# Mutating a nanobody against a YokU family protein

The target is a YokU family protein from Bacillaceae.

Target sequence: MNRSVNKDITCEWCGGKAFEGEGTVYWELPDGSRAIEITATPTVICKECEMAYQSDNVTKEIEDQLFLVDKKKIGSSISFKELMEVLDC

Starting nanobody, numbered sequentially along the chain: QVQLQESGGGLVQAGGSLRLSCAASGYSGTFNVMGWYRQAPGKEREFVAAILSSGRTGYADSVKGRFTISRDNAKNTVYLQMNSLKPEDTAVYYCAAYDRGGYGKTYWGQGTQVTVSS

However plausible they seem, all structures and binding effects here are computed, not measured.

## 1. R100Y

R100Y, in CDR3, ranks lower than the starting design. Arg100 forms salt bridges with the target's helical Glu63 and Asp64, which neutral tyrosine cannot do. That loss may matter in this sequence, but the candidate's placement is too uncertain to tell.

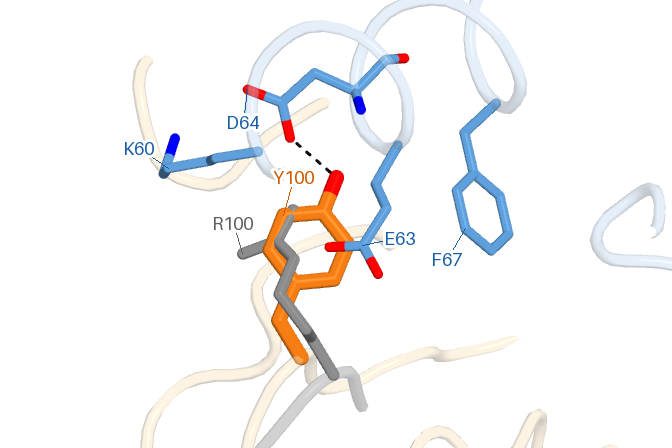
R100Y beside target Glu63 and Asp64, with the old side chain gray, the new one orange and target residues blue. Each close-up shows one of several predicted models, with close polar atoms joined by dashes; the text counts only contacts that most of the models share.

## 2. V33I and L52T

Together, V33I in CDR1 and L52T in CDR2 leave predicted affinity about level, and neither is kept. Val33 rests against target Phe67, and Leu52 against target Asp64 and Leu68. One side chain grows while the other becomes smaller and more polar, but no dependable model shows whether the effects offset.

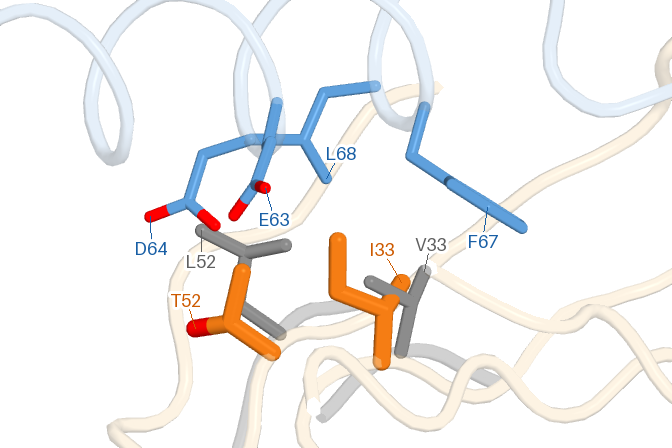
V33I and L52T with target Asp64, Phe67 and Leu68.

## 3. L52F and Y59V

The CDR2 pair L52F and Y59V is expected to hurt. A rigid ring may fit poorly where Leu52 meets target Asp64 and Leu68, while Tyr59 only grazes that leucine. The new contacts are unresolved, so either mutation could be responsible.

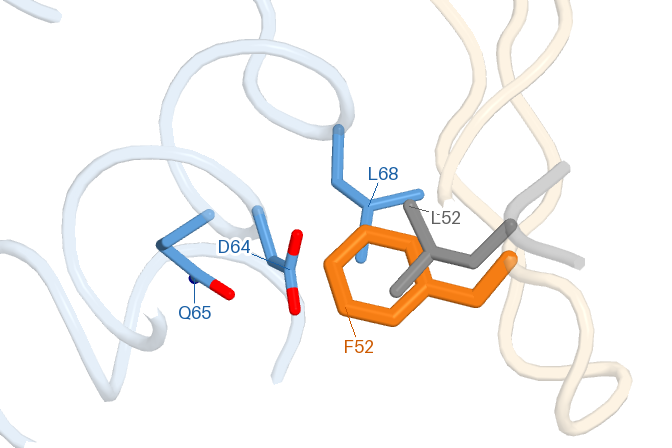
L52F near target Asp64, Gln65 and Leu68.

## 4. L52F and Y98W

Pairing L52F with Y98W in CDR3 gives a poorer predicted binder. Tyr98 lies against target Glu63 and Phe67 and hydrogen-bonds to the glutamate. Tryptophan lacks its hydroxyl and both mutations add bulk, though neither explanation can be checked without a reliable pose.

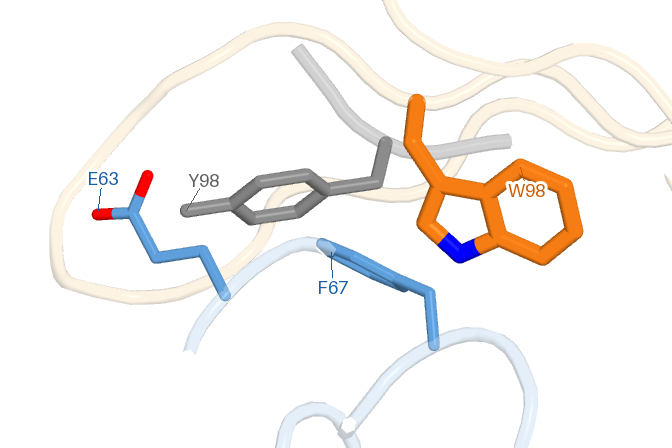
Y98W near target Glu63 and Phe67.

## 5. N32D and Y59K

With N32D in CDR1 and Y59K in CDR2, computed binding goes up sharply, making this the running best. Binder position 32 has no stable target contact before or after, and position 59 still just brushes target Leu68. The contacts do not explain the gain.

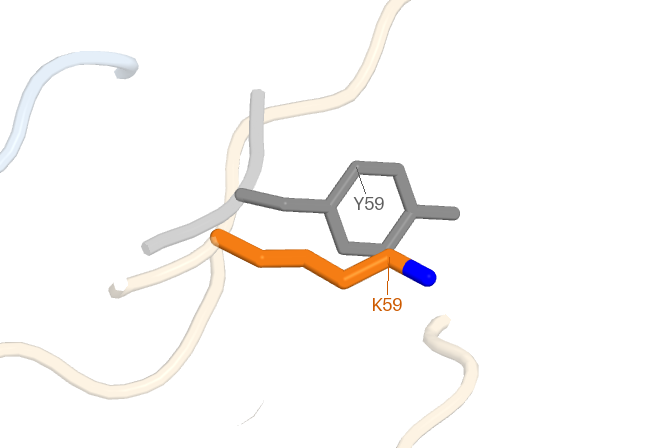
Y59K, with no target residue close enough to draw.

## 6. V33G and I51K

V33G and I51K rank much higher, and both are carried forward. Glycine gives up most of Val33's contact with target Phe67, while CDR2 position 51 remains marginal to target Leu68. The binder's Ala50 now meets Phe67, and its Thr106 regains a hydrogen bond to the backbone of target Pro30. Removing valine may let the helix settle closer, although the two mutations cannot be separated.

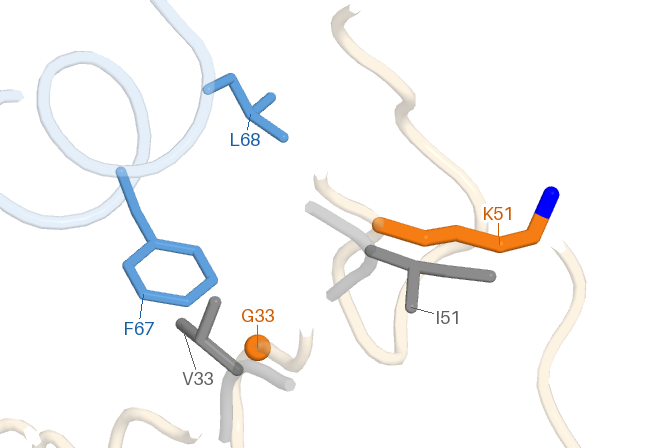
V33G and I51K with target Phe67 and Leu68.

## 7. L52A

Predicted affinity is lower with L52A. Alanine still touches target Leu68 but no longer reaches target Asp64, which the binder's Arg100 now contacts. Leucine's longer side chain probably covers this stretch of helix better.

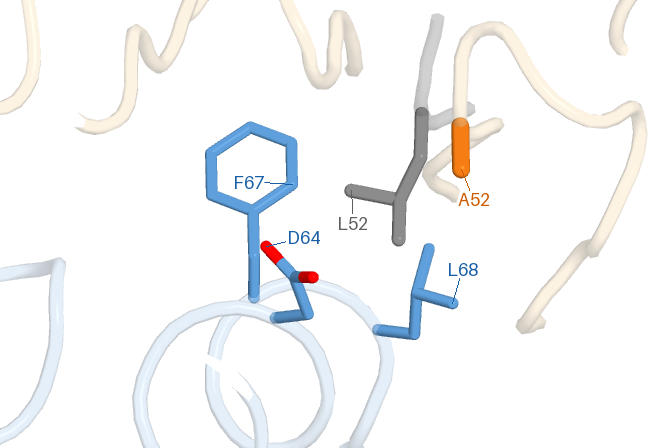
L52A with target Asp64, Phe67 and Leu68.

## 8. A50L and R56V

A50L and R56V, both in CDR2, make a far poorer predicted binder that cannot be placed reliably. Leucine may crowd the spot where Ala50 meets target Phe67. Valine, meanwhile, cannot reproduce Arg56's hydrogen bond to target Gln65 and has less length to lay along target Leu68.

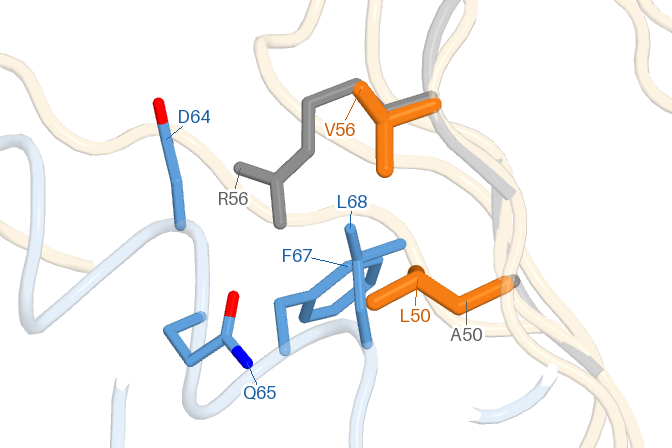
A50L and R56V laid onto the earlier design's pose, near target Gln65, Phe67 and Leu68.

## 9. R56W and Y98N

Computed binding goes down steeply with R56W and Y98N. The mutations remove the arginine that engages target Gln65 and Leu68 and the ring that covers target Glu63 and Phe67. Either loss could be costly, and the replacements have no trustworthy modelled position.

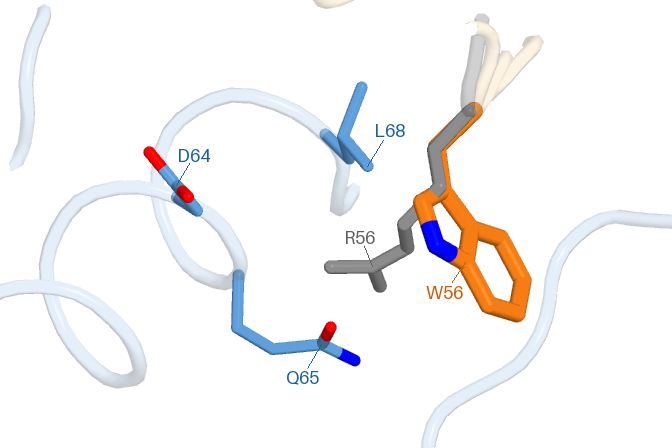
R56W laid onto the earlier design's pose, near target Asp64, Gln65 and Leu68.

## 10. L52M and T106F

The candidate carrying L52M and, in CDR3, T106F ranks lower. Methionine preserves leucine's contacts with target Asp64 and Leu68. Phenylalanine trades Thr106's hydrogen bond to the target Pro30 backbone for nonpolar contact with that proline and target Phe67. The lost bond is a plausible cost, but methionine's greater flexibility could also contribute.

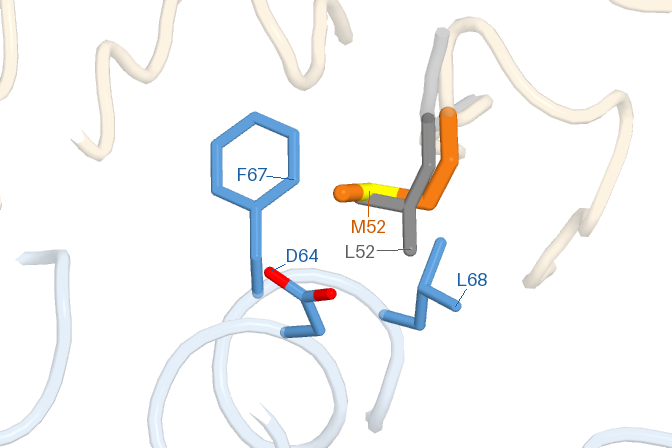
L52M with target Asp64, Phe67 and Leu68.

## 11. R100F

R100F is expected to help and joins the running best. By now Arg100 bridges to target Glu63 but also lies against the like-charged target Lys60. Phenylalanine gives up the bridge and settles against target Asp56, Thr59 and Lys60. The binder's Asp32 gains a salt bridge to Lys60, and its Tyr98 gains contact with target Asp64.

Removing the positive charge may free the lysine to pair with Asp32. The earlier R100Y candidate lacked that aspartate, which could explain the contrast, though its hydroxyl and other sequence differences may also matter.

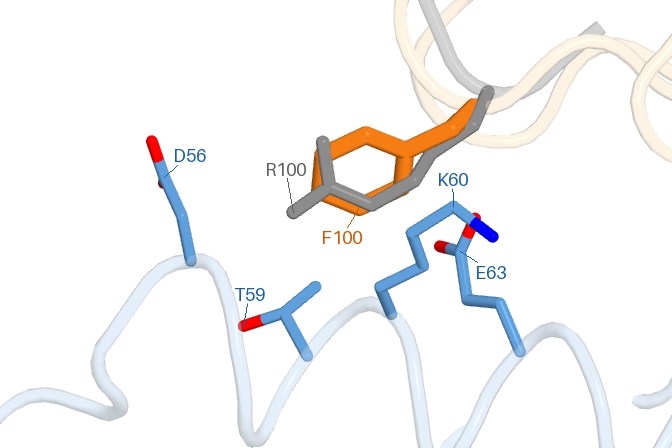
R100F with target Asp56, Thr59, Lys60 and Glu63.

## 12. M34I and Y98V

M34I in CDR1, combined with Y98V, lowers predicted affinity. Binder position 34 hardly reaches target Phe67 with either side chain. Val98 keeps contact with Phe67 but loses tyrosine's hold on target Glu63 and Asp64, including a hydrogen bond to the latter. Binder Asp32 also parts from target Lys60, suggesting that the damage spreads beyond the mutated sites.

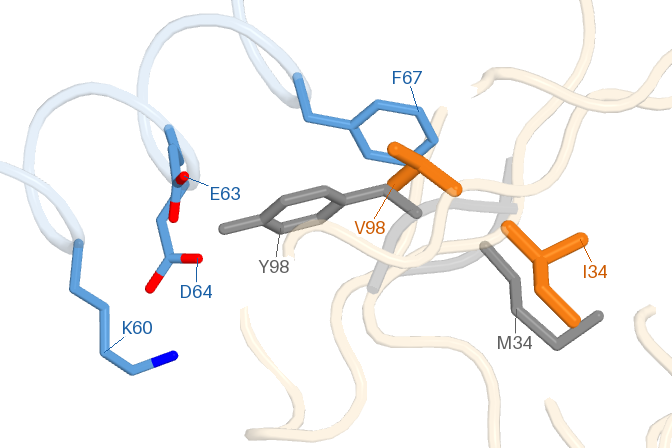
M34I and Y98V with target Glu63, Asp64 and Phe67.

## 13. G35I and Y98A

G35I in CDR1 and Y98A are expected to hurt badly. Ile35 makes fuller contact with target Phe67 than glycine does, but Ala98 retains only Phe67 among tyrosine's partners. The binder's Phe100 leaves target Thr59 and Lys60 for Phe67, and its Asp32 salt bridge disappears. More contact around one aromatic ring apparently cannot make up for losses along the helix.

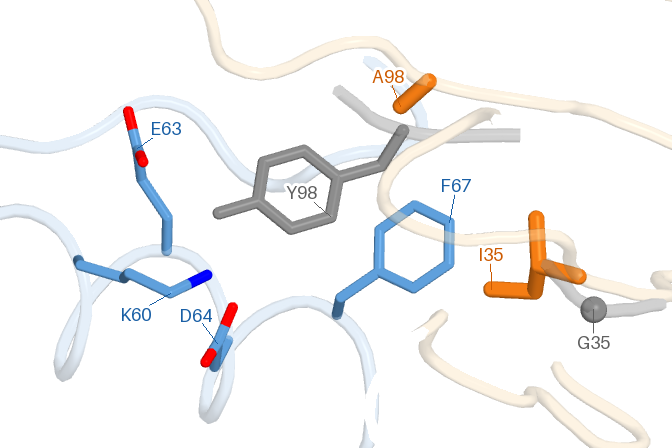
G35I and Y98A with target Lys60, Glu63, Asp64 and Phe67.

## 14. Y98W

On its own, Y98W ranks lower. Tryptophan covers target Glu63, Asp64 and Phe67 as tyrosine does, but the hydrogen bond to Asp64 is gone. This isolated change suggests that tyrosine's hydroxyl matters as well as its ring.

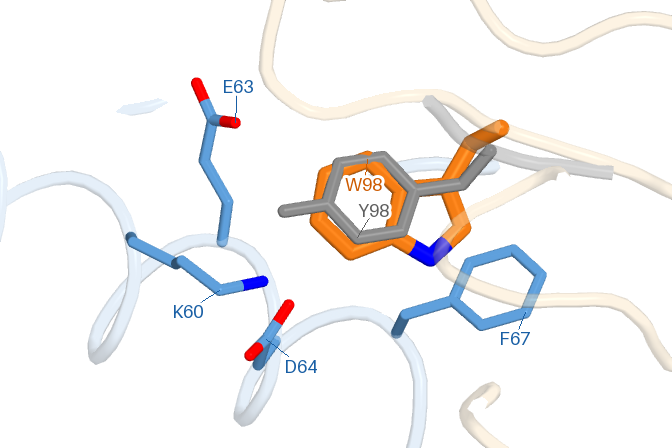
Y98W with target Glu63, Asp64 and Phe67.

## 15. G58I

G58I in CDR2 sends computed binding far down. Gly58 sits at the fringe of target Leu68, where a bulky, branched side chain may have no room. Crowding remains an inference, since the candidate has no well-defined pose.

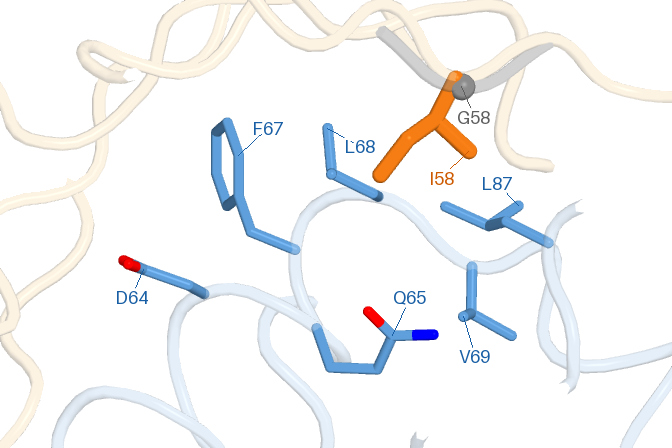
G58I laid onto the earlier design's pose, near target Leu68, Val69 and Leu87.

## 16. G58S

With G58S, predicted affinity is essentially unchanged, so the running best keeps glycine. The small serine fits against target Leu68 and hydrogen-bonds to its backbone, while binder Tyr98 adds a bond to target Glu63. Framework Phe47 loses contact with target Val69, perhaps cancelling those gains.

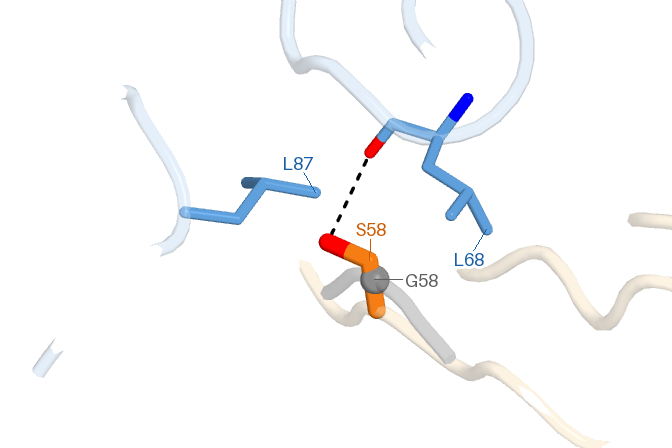
G58S with target Leu68 and Leu87.

## 17. D32Y

D32Y yields a much poorer predicted binder. Tyrosine touches and hydrogen-bonds to target Lys60 and Asp64, but sacrifices the salt bridge to the lysine. Binder Ala50 also loses target Leu68, and binder Tyr98 no longer lies against Asp64. A compact negative charge seems to serve better than a ring that disturbs its neighbors.

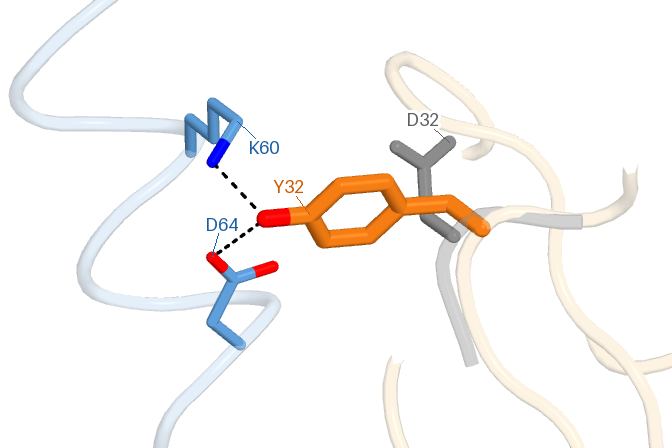
D32Y with target Lys60 and Asp64.

## 18. G33D

Computed binding goes down with G33D. Aspartate makes more contact with target Phe67 than glycine does, but brings its negative charge close to target Asp64. Binder Tyr98 lets go of Asp64 and hydrogen-bonds to target Glu63 instead. Charge repulsion is a likely cause.

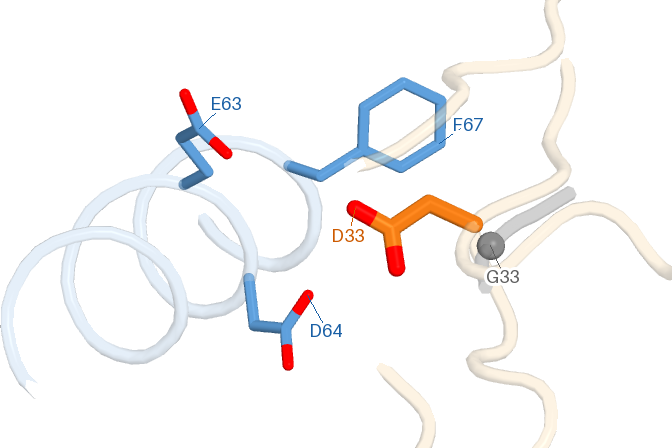
G33D with target Glu63, Asp64 and Phe67.

## 19. L52A and G58N

L52A with G58N ranks far lower, and its binding mode is uncertain. Shortening Leu52, which spans target Asp64 and Leu68, was already unfavorable in an earlier background. Asparagine may add crowding where Gly58 skirts Leu68, but its share is not isolated.

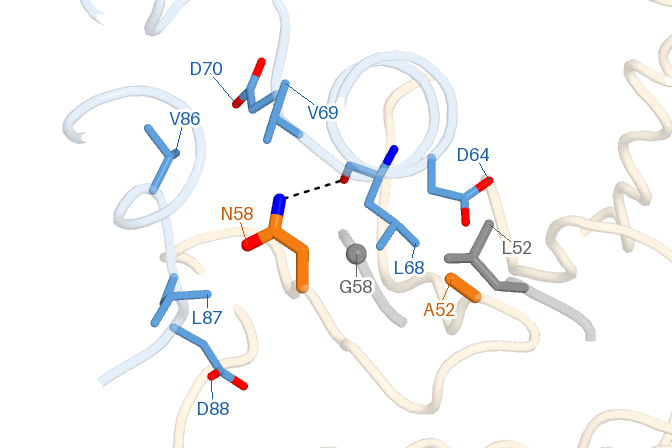
L52A and G58N with target Asp64, Leu68, Val69 and Asp70.

## What the predictions favor

The best design overall is candidate 11, carrying N32D, V33G, I51K, Y59K and R100F. It ranks far higher than the start, and its interface is modelled with confidence.

Final sequence: QVQLQESGGGLVQAGGSLRLSCAASGYSGTFDGMGWYRQAPGKEREFVAAKLSSGRTGKADSVKGRFTISRDNAKNTVYLQMNSLKPEDTAVYYCAAYDFGGYGKTYWGQGTQVTVSS

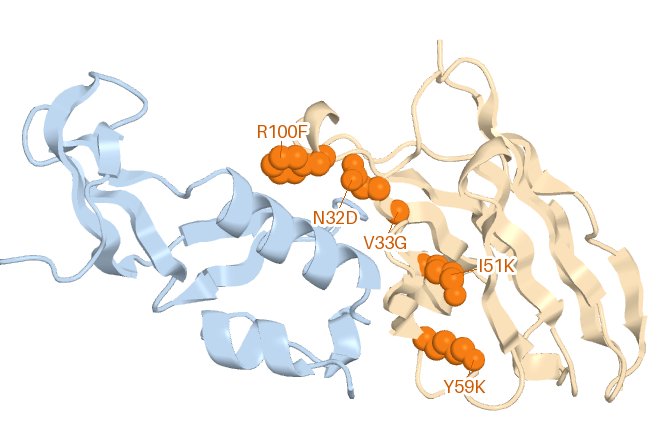
The final complex, with the target pale blue, the binder pale orange and side chains that differ from the start as orange spheres.

The predictions favor close nonpolar coverage of target Phe67 and Leu68, supplied by the binder's Phe47, Ala50, Leu52 and Tyr98. Tyr98 also offers a hydroxyl to the acidic face of the helix, and no replacement tried matches it. Small residues suit binder positions 33 and 58, with serine tolerated at 58. Near target Lys60, the preferred arrangement is a negative Asp32 alongside a hydrophobic Phe100. Lys51 and Lys59 arrive in successful pairs but have no clear interface role.

Around this core, binder Arg56 hydrogen-bonds to target Gln65, and binder Thr106 to the target Pro30 backbone. Both are replaced only in paired mutations, always unfavorably. The framework adds contacts never tested by mutation: Glu44, Glu46 and Asp61 pair with target Lys71, Lys72 and Lys73 respectively, while Tyr37 and Trp108 rest against target Asp31.

The predictions argue against bulk at binder position 58, alanine at 52, an acid at 33 beside target Asp64, and added contacts that cost the Lys60 salt bridge or Tyr98's hold on the helix.